# Tuning a nanobody against a hemolysin-type calcium-binding repeat protein

The target, a hemolysin-type calcium-binding repeat-containing protein from Cognatiyoonia sediminum (possibly one domain of it): MLIPLKGIFGDDTLDGGAGADHLFGGAGHDELYGGDDLDRDFLNGGSGSDVLTAGANDHLNGGAGADVFVIPIKADAVVDDYDATQDQLEVLYVVDTAPTLYLENNSEGLSLIAGDETVATFSHGTPIDLSQIKLIAA

The starting nanobody: QVQLQESGGGLVQAGGSLRLSCAGSGRTFRILAMAWFRQAPGKEREFVSSIIWAGGFIVYRDSVKGRFTIARDNAANAVYLQMNSLKPEDTAVYYCAALVQGETERYWGQGTQVTVSS

The predicted pose of the binder on its target:
Amino acid sequence: MLIPLKGIFGDDTLDGGAGADHLFGGAGHDELYGGDDLDRDFLNGGSGSDVLTAGANDHLNGGAGADVFVIPIKADAVVDDYDATQDQLEVLYVVDTAPTLYLENNSEGLSLIAGDETVATFSHGTPIDLSQIKLIAA
Amino acid sequence: QVQLQESGGGLVQAGGSLRLSCAGSGRTFRILAMAWFRQAPGKEREFVSSIIWAGGFIVYRDSVKGRFTIARDNAANAVYLQMNSLKPEDTAVYYCAALVQGETERYWGQGTQVTVSS
């Protein structure tokens, strides 16, 4: 069952949990979590500097401000509005050795690949600088 | 301030099974991943298995694949390690670790001893 979760003012924390969800942070510096299932969630940070943590297959929109996208190595997420001049990407990997990152153009857009896994897909032509991506060992 | 408590260790015969549990406690936080590590006497701590909370992505050390299974309990902020077909070389102190959003270092439990007799 889809239930929108909304923050309004101030710094909010929204967790979609199970099921497909739509999360809206609103104003403020918000933390949005897609949840721990395979259902596609839609996360919209709104205004302010937000942290959006993807689950599998999630769609992320940071909104206005400098946002942080936290994306697990197997998420296969979609990031709609990445702005390299102010946003940050953090890729969660599991193991002792950080994966090699590269970019691959395809019919869906520009995909960030870690090893053999698709992390996220961005709009074609998005200027991704691999050296700016933060790898976090989970 | 996340505290992790392991349980389920013990002494078991080779070929036997044990199930380790690790529960997190403390105030509100968001777990990004939980993992099991182990350290045998005189050796460095080594990775055993990990699970990323979102999406459930799992990795195992090659030597435990097919014998160990990691699982999580979302509501309890807990992770489990089912260890089957245990061998003497699995003898170690097993540590639970958690990575929390907003942090770059893992939280560690105190460890639970697993001893596999031949």

The site spans strands and loops of the target, with a hydrophobic patch at Pro72, Leu92 and Val94, an edge at Tyr33 and Asp36, and a tail ending in Ala138. The nanobody's CDR2 covers much of the patch, CDR1 reaches Tyr33 and Leu92, and CDR3 meets the tail. Numbering runs sequentially along each chain, not by an antibody scheme.

Every structure and binding effect here is computed, not measured. Each design mutates the best nanobody so far, the incumbent, and is compared with it.

## 1. What does Ile52Phe/Leu99Phe do?

Computed binding goes down, and the starting nanobody stays. Its Ile52 in CDR2 rests on target Pro72, Leu92 and Val94, while Leu99 in CDR3 meets target Ile136 and Ala138. The mutant has no reliable pose. Either ring may be too bulky for a space that suits an aliphatic side chain.

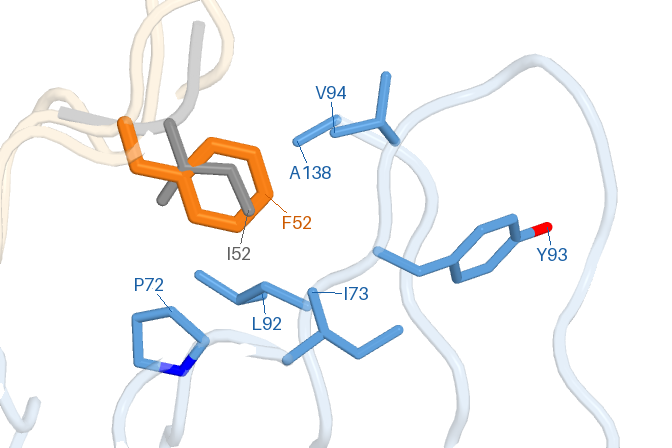
Ile52Phe near target Pro72, Leu92 and Val94, with the old side chain gray, the new one orange and target residues blue. Here and below, any dashes link polar atoms that lie close in one sampled model; only those that persist from model to model count as bonds in the text.

## 2. How does Phe29Ser/Arg106Tyr fare?

This pair is expected to reduce affinity and is dropped. Phe29 in CDR1 has no steady target contact, but Arg106 in CDR3 hydrogen-bonds to the backbone of target Ala138. The mutant cannot be placed with confidence. Tyrosine may not reproduce that bond, or Phe29 may support its own loop.

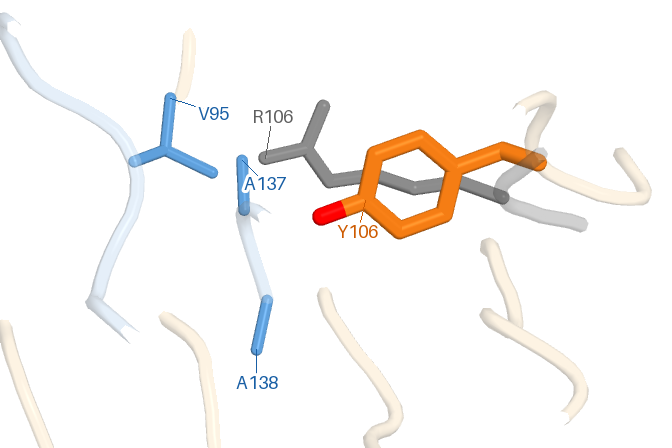
Arg106Tyr near target Ala137 and Ala138.

## 3. What happens with Arg30Phe/Trp53His?

Computed binding holds about level, so the incumbent remains. CDR1 position 30 trades target Tyr33 for Glu31, and CDR2 position 53 still only grazes the target. Small gains elsewhere, including the nanobody's Phe29 against target Thr13, may offset the loss of its Arg106 hydrogen bond.

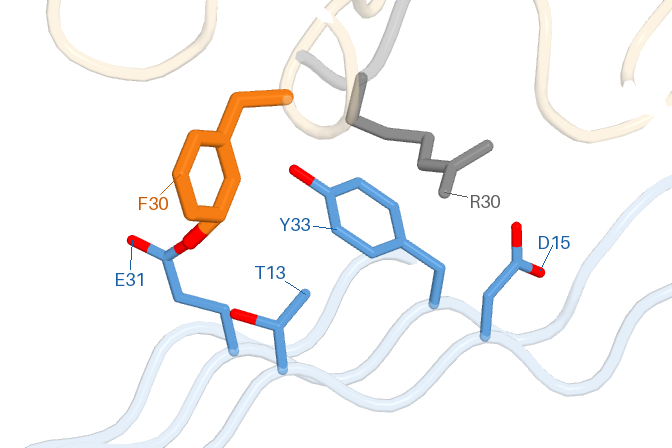
Arg30Phe near target Glu31 and Tyr33.

## 4. What about Leu32Ser/Ala54Phe?

Computed binding goes down, and neither mutation is kept. Leu32 in CDR1 leans on target Leu92, and the nanobody's Ala54 in CDR2 skims target Gly35, Gly55 and Pro72. No dependable pose emerges afterward. Serine may be too short to reach, or phenylalanine too large so near the target's backbone.

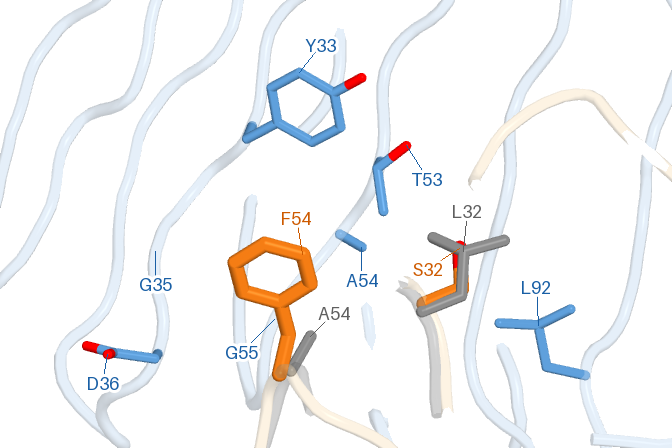
Ala54Phe and Leu32Ser near target Gly35, Gly55 and Leu92.

## 5. Where does Ile52Val/Val59Thr lead?

Predicted affinity is essentially unchanged, and the incumbent stays. In CDR2, Val52 keeps target Pro72 and Val94 but lets go of Leu92, while Thr59 loosens the contact with Val94. Framework Phe47 picks up target Asp96. Modest trimming over the patch seems tolerable.

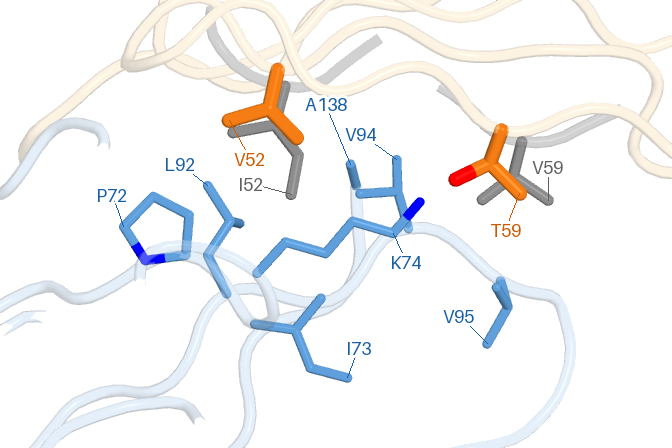
Ile52Val and Val59Thr near target Pro72, Leu92 and Val94.

## 6. What does Leu32Asn/Thr104Glu change?

The pair is expected to enhance affinity and becomes the incumbent. In CDR3, Thr104 hardly reaches target Lys134, whereas Glu104 forms a salt bridge with it and also lies against Ile136. Asn32 keeps the contact with target Leu92, and the nanobody's Ile52 gains Ala138. The new charge pair is the likeliest explanation, though the mutations arrive together.

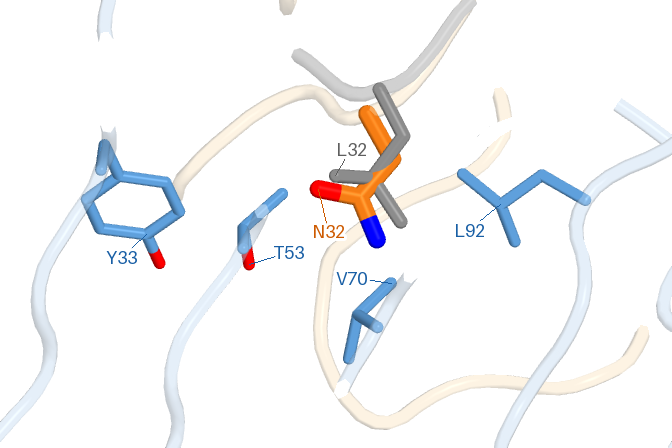
Leu32Asn near target Thr53, Val70 and Leu92.

## 7. How does Arg30Phe/Glu103Leu compare?

Computed binding goes down sharply, so the pair is discarded. In this incumbent, Arg30 lies against target Tyr33 and forms a salt bridge with Asp15, while Glu103 in CDR3 only brushes target Ile136. The mutant has no trustworthy pose. Phenylalanine cannot make that bridge, but it was tolerated in design 3, so the changed background or Leu103 may matter.

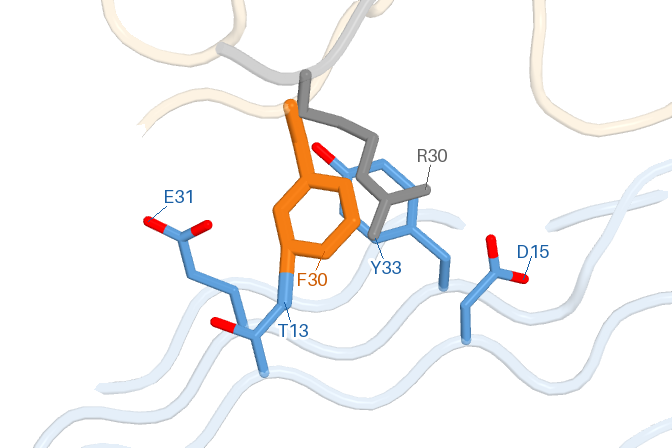
Arg30Phe near target Asp15 and Tyr33.

## 8. What comes of Gly56Glu/Leu99Phe?

This design is expected to reduce affinity greatly and is set aside. Gly56 in CDR2 sits beside target Asp36, where a glutamate could be repelled. Phe99 again replaces the leucine against the target's tail, and again no convincing pose appears. That casts suspicion on Phe99 without isolating it.

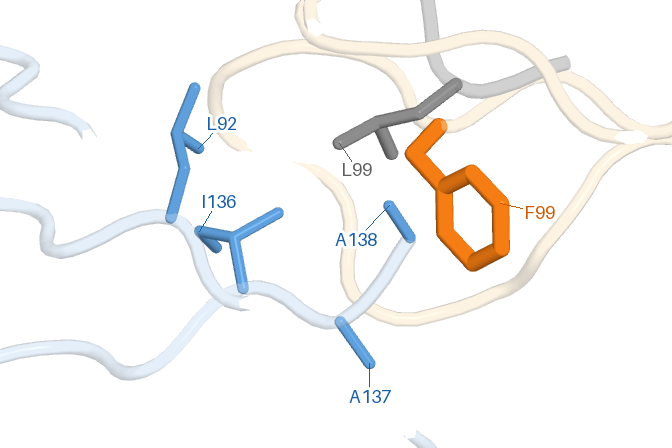
Leu99Phe near target Ile136 and Ala138.

## 9. And Trp53Phe/Ala54Pro?

Computed binding goes up, and both mutations carry forward. Where the nanobody's Ala54 made only glancing contacts, Pro54 settles against target Tyr33, Thr53 and Pro72. Phe53 remains peripheral, and framework Arg72 loses its packing against target Asp36. Proline's compact ring plausibly fills the hollow while stiffening CDR2, although Phe53 may contribute.

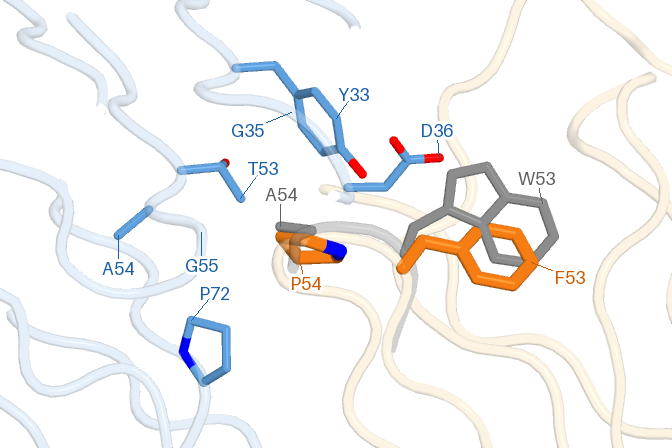
Ala54Pro and Trp53Phe near target Tyr33, Thr53 and Pro72.

## 10. What follows from Val59His/Arg106Val?

The pair is expected to reduce affinity, leaving the incumbent in place. His59 shifts from target Val94 to Val95. Val106 touches target Ala138 but cannot supply arginine's hydrogen bond. Despite some new contacts elsewhere, the nanobody's Ala33 and Ile52 also lose Ala138, suggesting a looser hold on the tail.

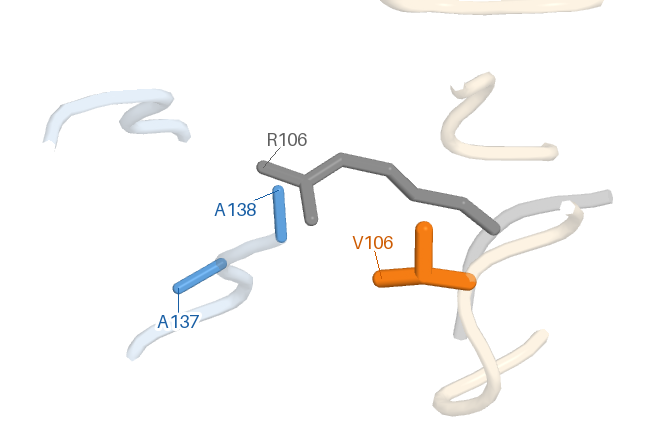
Arg106Val near target Ala137 and Ala138.

## 11. How does Pro54Ile/Arg106Leu turn out?

Computed binding goes down steeply, and the incumbent holds. Ile54 keeps proline's partners and adds target Gly35 and Gly55, so wider contact is no guarantee. Leu106 forfeits the hydrogen bond to target Ala138, and the nanobody's Ala33 and Ile52 again lose that residue. A looser tail and a crowded or more flexible CDR2 could both contribute.

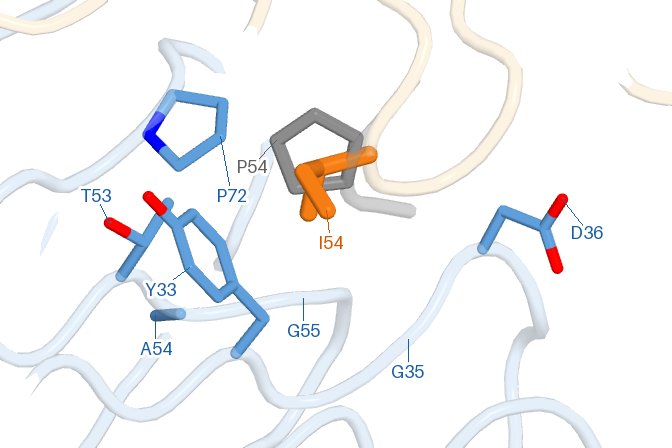
Pro54Ile near target Tyr33, Gly35, Thr53, Gly55 and Pro72.

## 12. What does Asn32Met/Ile58Val do?

Computed binding barely moves, so neither is adopted. Met32 keeps target Leu92 and extends to Thr53, with no evident reward. In CDR2, position 58 only grazes target Lys74 as either residue.

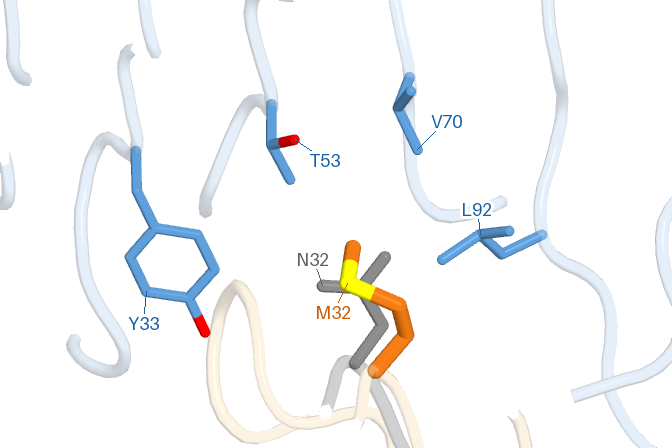
Asn32Met near target Thr53 and Leu92.

## 13. What happens with Asn32Ile/Ile52His?

A large drop in affinity is expected, and the incumbent stays. Asn32 meets target Leu92, while Ile52 spans target Pro72, Leu92, Val94 and Ala138. The mutant finds no reliable pose. A polar ring probably suits this hydrophobic spot poorly, though the branching of Ile32 might also interfere.

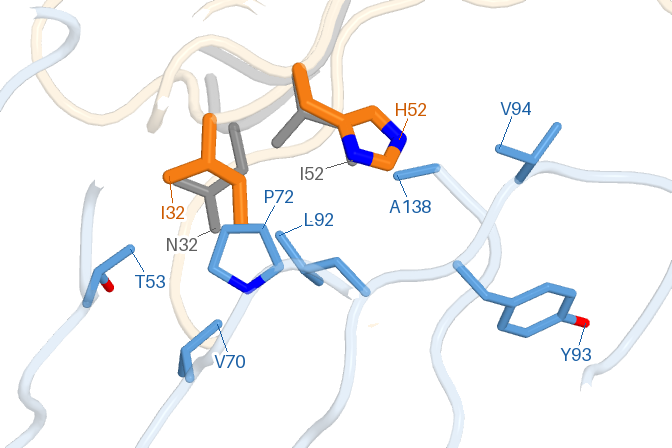
Ile52His and Asn32Ile near target Pro72, Leu92 and Val94.

## 14. How does Asn32Leu/Ser50Val fare?

These mutations are expected to enhance affinity and make a new incumbent. In CDR2, Ser50 only brushes the target, while Val50 presses against Val94, adding hydrophobic cover to the patch. Position 32 returns to its original leucine and still meets target Leu92. The contacts point toward Val50, but leucine may help too.

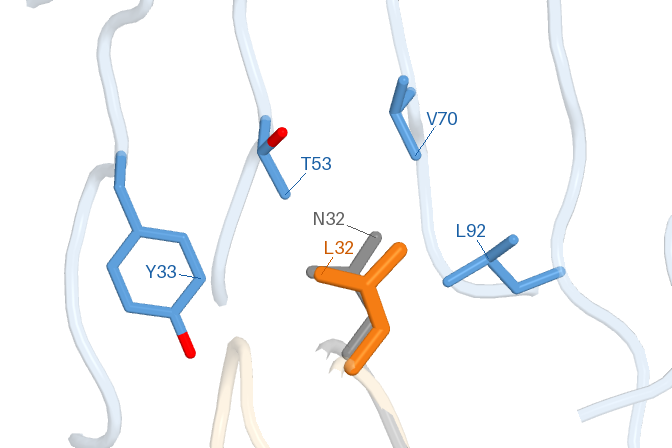
Asn32Leu near target Thr53, Val70 and Leu92.

## 15. What about Phe57Ser/Glu104Ser?

Computed binding goes down, and the pair is not kept. Phe57 in CDR2 covers target Ala56, Pro72, Lys74 and Ala75, whereas serine scarcely reaches Lys74. Ser104 gives up the salt bridge to target Lys134. The nanobody's Gln101 gains target Val51, but its Phe47 loses Val94. Either serine could account for the decline.

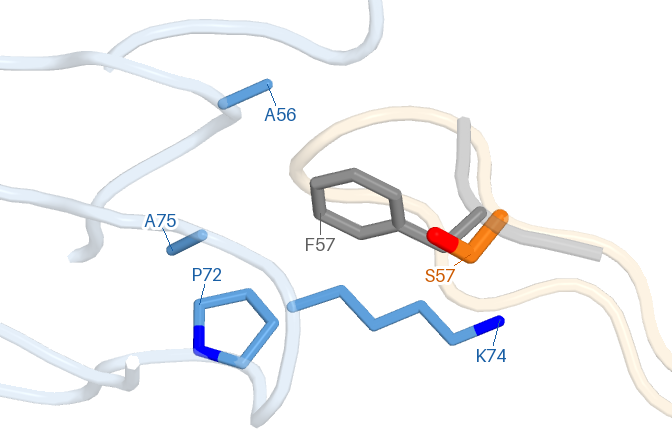
Phe57Ser near target Ala56, Pro72, Lys74 and Ala75.

## What this target wants

The best nanobody is design 14: QVQLQESGGGLVQAGGSLRLSCAGSGRTFRILAMAWFRQAPGKEREFVSVIIFPGGFIVYRDSVKGRFTIARDNAANAVYLQMNSLKPEDTAVYYCAALVQGEEERYWGQGTQVTVSS

It carries Ser50Val/Trp53Phe/Ala54Pro/Thr104Glu. Its predicted binding is far better than the start's, with moderate confidence in the modelled interface.

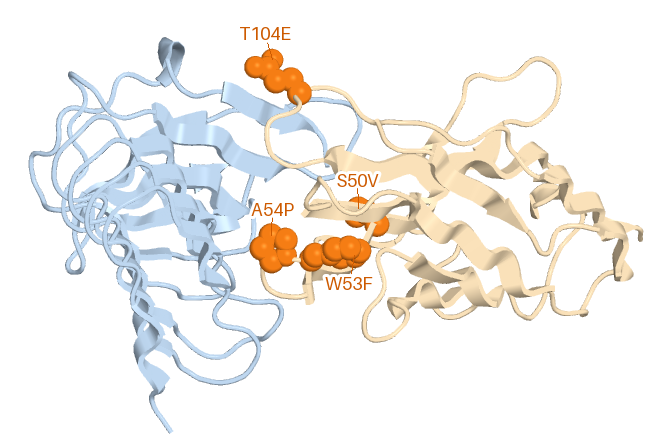
The final complex, with the target pale blue, the nanobody pale orange and side chains that differ from the start as orange spheres.

The predictions favor a hydrophobic center of well-fitted side chains: the nanobody's Leu32, Val50, Ile52 and Val59 over the target's patch, compact Pro54 by target Tyr33, aromatic Phe57 by target Pro72 and Lys74, and Leu99 against the tail. Position 32 is fairly forgiving, also accepting asparagine or methionine.

Around that center, they favor complementary charges. The nanobody's Arg30 pairs with target Asp15, Arg72 with Asp36, and Glu104 with Lys134. Its Arg106 pairs with target Asp96 and holds the Ala138 backbone. Its Gly55 and Gly56 make backbone hydrogen bonds with target Gly35 and Asp36.

On the nanobody, the predictions argue against rings at 52 or 99, bulk at 54, an acid at 56, serine at 57 or 104, and replacing Arg106. Since every mutation came with a partner, these warnings are inferences, firmest where they recur.